The target is a HicB family antitoxin from an alphaproteobacterial type II toxin-antitoxin system: MIKYRVKLEPDDNDTVLVTAPDFPGVITFGDTREEALHHAVGAFREMIAAKIHNKEPIPAPSKIKKGEPFIVLPLQTEMKVRLYQSMMDKGVRKAELARRMKLHRQEVERILDFHQSTSLNKIESAFAALGQSLQIEVTETV

The starting binder is an antibody Fv: VH: QVQLVQSGAEVKKPGASVKVSCKASGYKLTFDFMHWVRQAPGQGLEWMGEIYTRNGKTNYNEKFKSRVTMTRDTSTSTVYMELSSLRSEDTAVYYCAREDDDEGLDLWGQGTTVTVSS VL: DIQMTQSPSSLSASVGDRVTITCRASQGIDSFLAWYQQKPGKAPKLLIYSASSLQTGVPSRFSGSGSGTDFTFTISSLQPEDIATYYCQQFYSLPFTFGQGTKLEIK

The site spans target residues I52 to P57 and a stretch of helices and loops from Y84 to L112. It is rich in basic side chains, including K55, R93, K94, R99 and R105. Antibody residues are numbered sequentially along each chain and always marked heavy or light; unmarked residues belong to the target.

All structures and binding verdicts here come from computation, not measurement.

## Trial 1: Rearranging acids

What does heavy D32->N + heavy E50->D + light S93->D do to the starting design? The modelled interaction gets stronger. Light D93 adds a salt bridge to R99, where serine only packed. Heavy D50 preserves the bridge to R93, while heavy N32 gives up the one to K55. Elsewhere, heavy Y27 gains a hydrogen bond to the N54 backbone. No replacement can claim sole credit, and all three enter the incumbent, the best design so far.

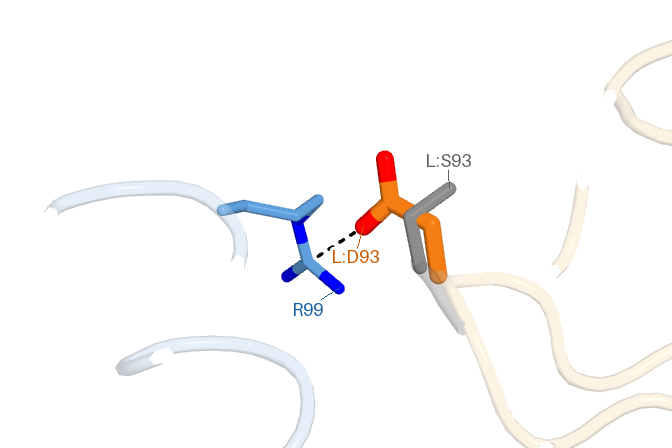
Light S93->D beside target R99, with the old side chain gray, the new one orange and target residues blue. Here and below, any dashes link polar atoms that lie close in one sampled model; a bond that most other predictions lack is treated as absent in the text.

## Trial 2: Aromatics in heavy CDR3

How does heavy D101->W + heavy D102->F fare? The modelled interaction strengthens, and both replacements join the incumbent. Heavy D101 formed salt bridges with K55 and K94. The tryptophan instead packs against I52, H53, K55, Y84, M88, K94 and L112, and its backbone hydrogen-bonds to K94. Heavy F102 leaves R93 and the K94 backbone to rest on H53, while heavy E103 picks up a bond to that backbone. Covering this largely nonpolar patch probably repays the lost charge pairs.

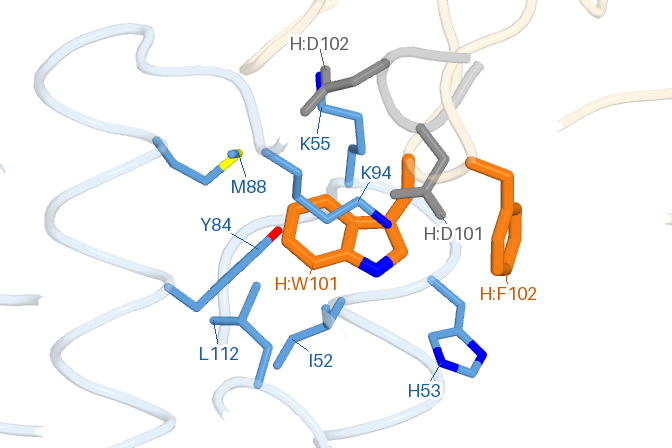
Heavy D101->W + heavy D102->F with target I52, H53, K55, Y84, M88, K94 and L112.

## Trial 3: Three aromatic positions

What follows from heavy F31->P + heavy Y52->F + light Y92->E? The modelled interaction gets much weaker. Heavy F31 lay against K55, E56, P57 and M88, whereas proline only grazes M88. Heavy F52 still packs but lacks the hydroxyl that bonded to the M88 backbone. These losses seem to outweigh light E92's new salt bridge to R99.

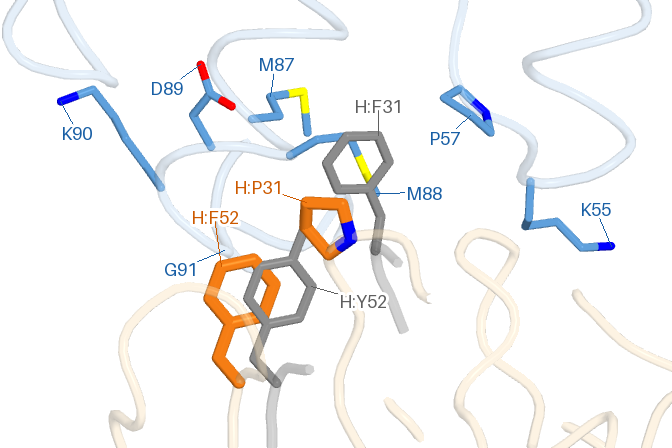
Heavy Y52->F + heavy F31->P near target K55, P57 and M87 to G91.

## Trial 4: Arginines and a histidine

What about heavy Y27->R + heavy Y52->R + light S31->H? Predicted binding weakens sharply. Heavy R52 bonds to the M88 and D89 backbones but stops packing on M88. Heavy R27 loses the bond to N54, and light H31 loses serine's bond to R105. Extra positive charge may also suit this basic site poorly.

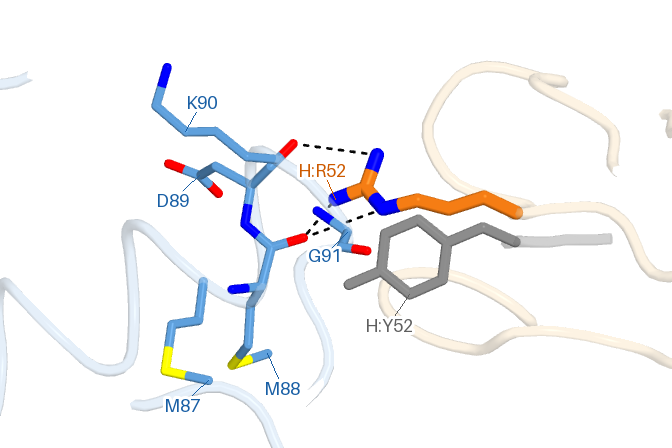
Heavy Y52->R beside target M87 to G91.

## Trial 5: Polar and nonpolar swaps

Does heavy Y52->E + light F32->N + light Y92->F help? No, the modelled interaction is far weaker. Heavy E52 only brushes the stretch where tyrosine packed and bonded. Light N32 trades packing on K94, A95, A98 and R105 for a hydrogen bond to R105. Light F92 keeps its R99 contacts, so the other two replacements are likelier causes.

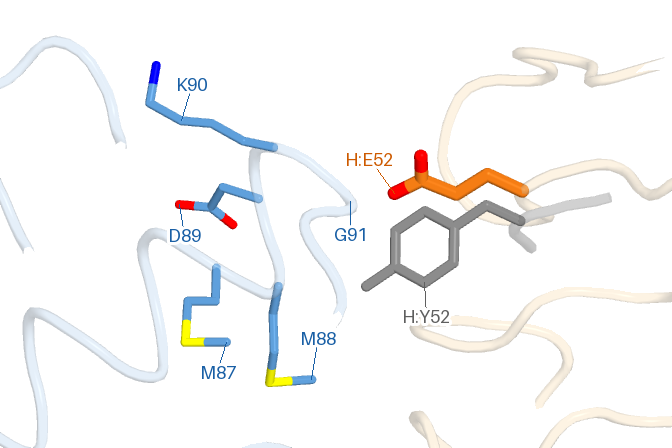
Heavy Y52->E beside target M87 to G91.

## Trial 6: Around the rim

Where does heavy T30->S + heavy N55->M + light S31->N lead? To a much weaker modelled interaction. Heavy S30 loses threonine's packing on P57, and neighbouring heavy F31 comes away from K55. Yet heavy M55 gains packing on K90 and light N31 still bonds to R105, so the contacts only partly explain the drop.

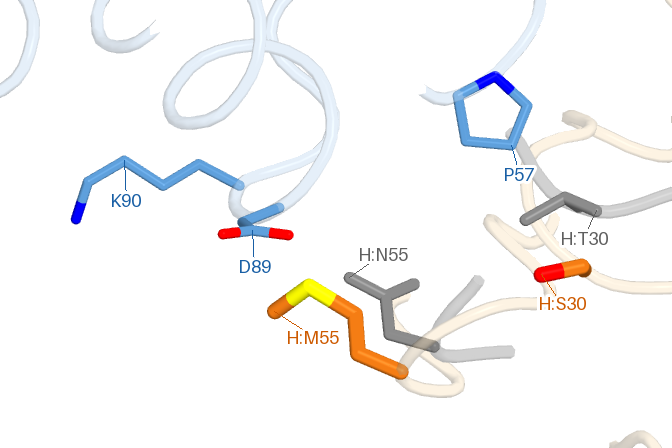
Heavy N55->M + heavy T30->S with target P57, D89 and K90.

## Trial 7: Replacing two acids

What happens with heavy E103->Y + light D93->K? The modelled interaction gets weaker. Heavy Y103 retains glutamate's bonds to the K94 and A95 backbones. Light K93 loses the salt bridge to R99 and puts a like charge nearby. Both replacements make the binder less negative, which may count against a basic surface.

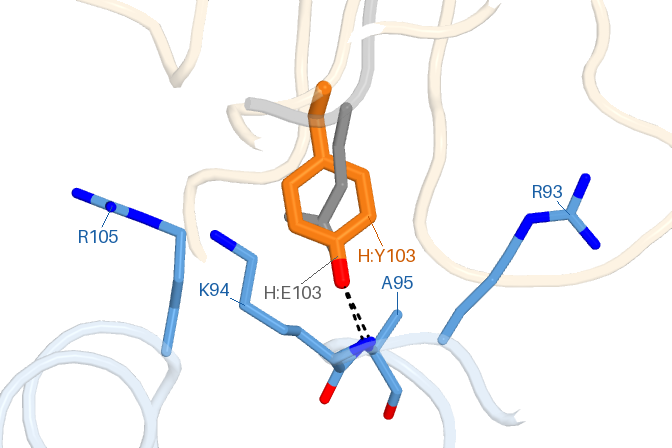
Heavy E103->Y with target R93, K94, A95 and R105.

## Trial 8: Smaller side chains

How does heavy D50->S + heavy Y52->F + heavy E103->T compare? Modelled binding is far weaker. Heavy S50 reduces the R93 salt bridge to a hydrogen bond, and heavy F52 again lacks the bond to M88. Heavy T103 makes no lasting contact, probably being too short to reach the K94 and A95 backbones.

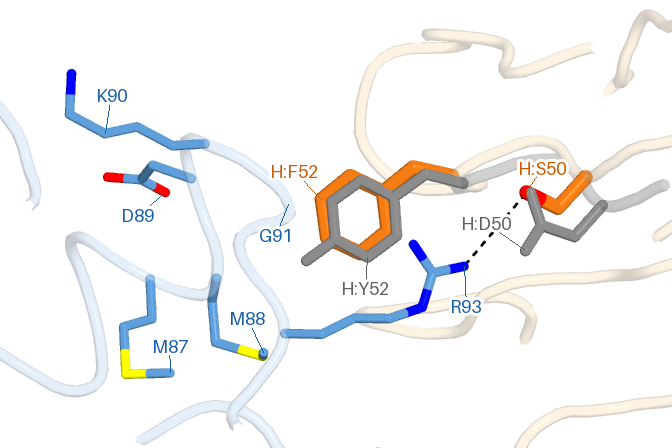
Heavy Y52->F + heavy D50->S with target M87 to G91 and R93.

## Trial 9: Aliphatic side chains

Is heavy Y27->I + heavy Y52->I + light S31->M an improvement? The modelled interaction weakens greatly. These side chains cannot make the old hydrogen bonds to N54, M88 and R105, respectively, and they offer little packing in exchange. Heavy I52 rests only on G91.

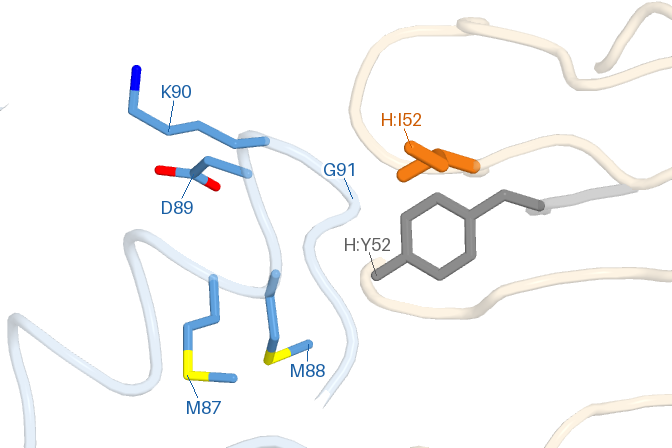
Heavy Y52->I beside target M87 to G91.

## Trial 10: Heavy CDR1 and CDR2

What comes of heavy F31->D + heavy R54->P? A large loss of predicted strength. Aspartate might seem a natural partner for K55, but heavy D31 hardly reaches it and forfeits the ring's broad packing. Heavy P54 also removes the salt bridge to D89.

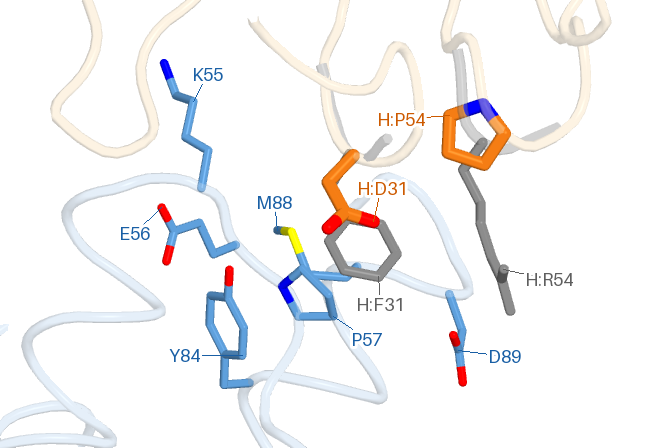
Heavy F31->D + heavy R54->P with target K55, E56, P57, Y84, M88 and D89.

## Trial 11: Close relatives

What is the effect of heavy E99->D + light F32->Y? The modelled interaction becomes much weaker. Heavy D99 keeps the salt bridge to R93 but no longer packs against it. Light Y32 holds A95 and R105 while losing K94 and A98. Heavy Y27, T30 and F31 also lose contacts, hinting at a wider shift in fit.

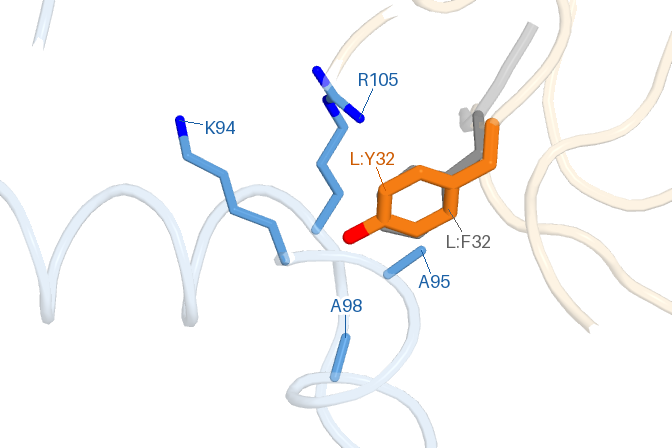
Light F32->Y with target K94, A95, A98 and R105.

## Trial 12: Around target R93

How does heavy F33->L + heavy E103->N + light F96->Y turn out? Predicted binding is much weaker. Heavy L33 still packs on R93 but loses G91, and heavy N103 lets go of K94 and A95. Light Y96 adds a hydrogen bond to its R93 packing, apparently without making up the difference.

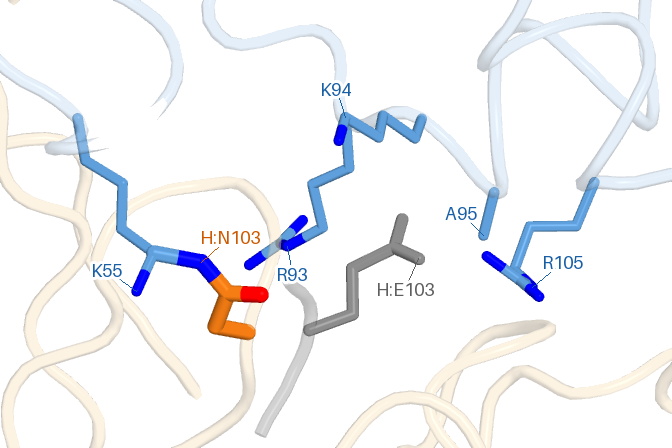
Heavy E103->N with target K55, R93, K94, A95 and R105.

## Trial 13: Larger side chains

What does heavy E99->Y + light S31->K + light F91->W bring? A far weaker modelled interaction. Heavy Y99 packs on R93 but cannot form a salt bridge, the reverse of the aspartate in trial 11. Light K31 loses the bond to R105, which may repel it. Light W91, like the phenylalanine, merely skims A95.

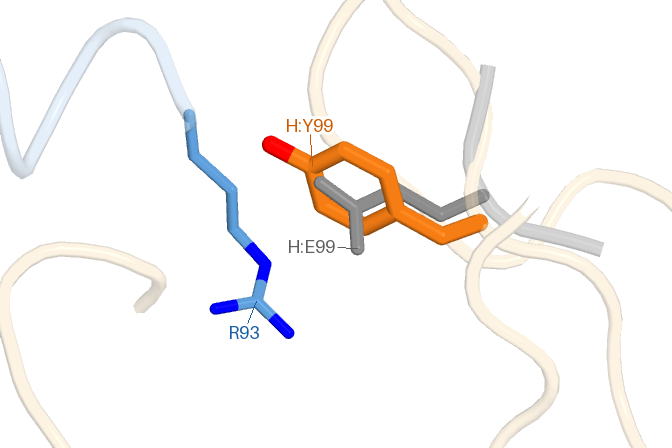
Heavy E99->Y beside target R93.

## Trial 14: Light CDR1 and CDR3

What about light F32->Y + light D93->L? The modelled interaction is about unchanged, and the incumbent stays. Light Y32 sheds the same packing as in trial 11, which points to heavy E99->D as the likelier problem there. Light L93 packs on R99 without a salt bridge, suggesting that the bridge is dispensable.

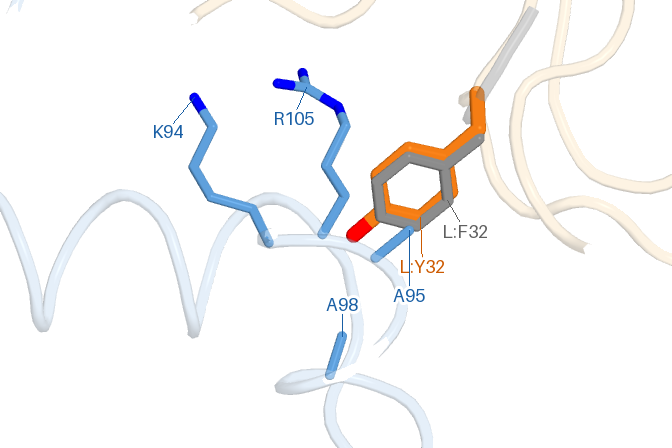
Light F32->Y with target K94, A95, A98 and R105.

## Trial 15: Beside two arginines

How does light S31->V + light F96->Y do? The modelled interaction gets much weaker. Light V31 exchanges a hydrogen bond to R105 for packing, while light Y96 again adds a bond to R93. Heavy Y27, T30 and F31 lose contacts too. The extra hydroxyl may nudge the whole Fv, though the valine could also be responsible.

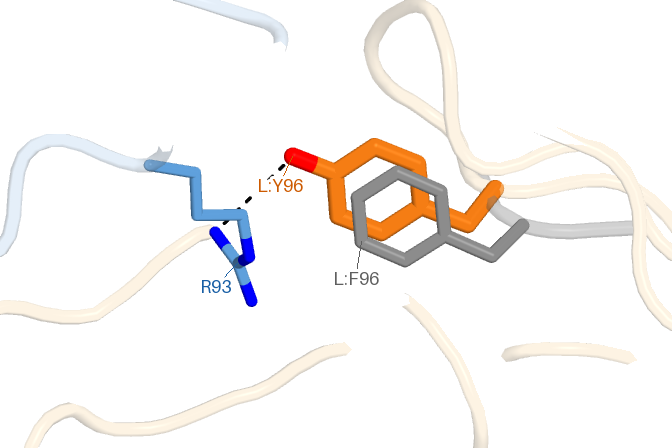
Light F96->Y beside target R93.

## Trial 16: Neutral polar side chains

What changes with light D30->N + light D93->T? Predicted strength stays about level, so neither replacement is kept. Light N30 preserves aspartate's contacts with H104 and R105 and adds a bond to the L103 backbone. Light T93 scarcely reaches R99, again suggesting that this salt bridge is optional.

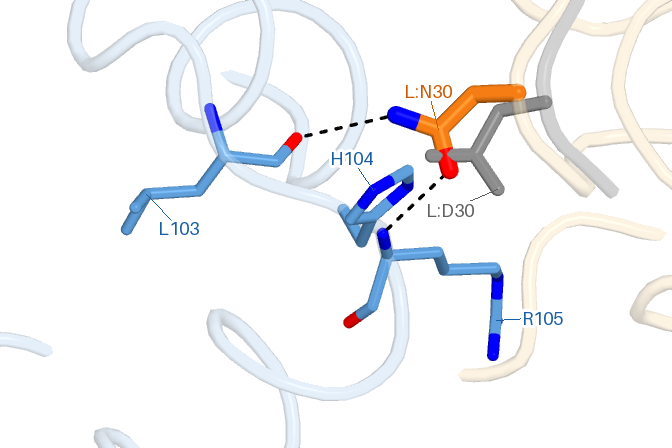
Light D30->N with target L103, H104 and R105.

## The resulting design

The best design is the incumbent from trial 2, with a far stronger modelled interaction than the start and a confidently predicted interface. It carries heavy D32->N + heavy E50->D + heavy D101->W + heavy D102->F + light S93->D.

Its sequence is: VH: QVQLVQSGAEVKKPGASVKVSCKASGYKLTFNFMHWVRQAPGQGLEWMGDIYTRNGKTNYNEKFKSRVTMTRDTSTSTVYMELSSLRSEDTAVYYCAREDWFEGLDLWGQGTTVTVSS VL: DIQMTQSPSSLSASVGDRVTITCRASQGIDSFLAWYQQKPGKAPKLLIYSASSLQTGVPSRFSGSGSGTDFTFTISSLQPEDIATYYCQQFYDLPFTFGQGTKLEIK

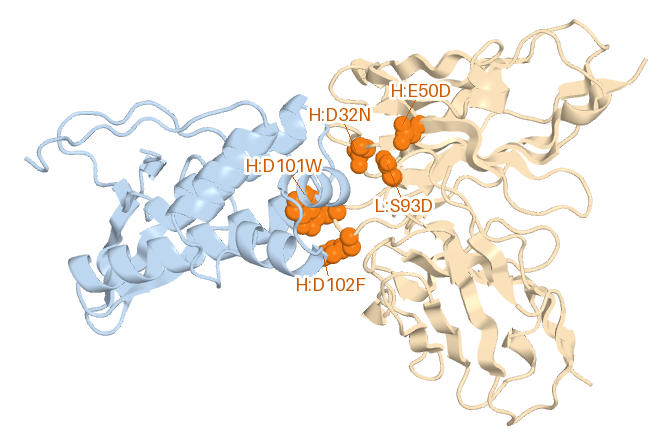
The whole complex, with the target pale blue, the binder pale orange and side chains that differ from the start as orange spheres.

## What this target wants

Every trial combines replacements, so preferences at single positions are inferences. The predictions favor large aromatics at heavy 101 and 102, with tryptophan covering the patch around I52, Y84, M88 and L112. They also favor heavy F31 against K55 to P57, and heavy Y52, which both packs on M88 and bonds to its backbone.

Target R93 appears best served by the acids heavy D50 and E99, alongside the rings of heavy F33 and light F96. Heavy R54 pairs with D89, heavy E103 reaches the K94 and A95 backbones, and a small, polar light S31 suits R105.

There is more latitude at light 30 (aspartate or asparagine), light 32 (phenylalanine or tyrosine) and light 93 (acidic or neutral). The predictions argue against adding positive charge near the target's arginines, shortening heavy E99 or E103, putting tyrosine at light 96, or giving up the rings at heavy 31 and 52.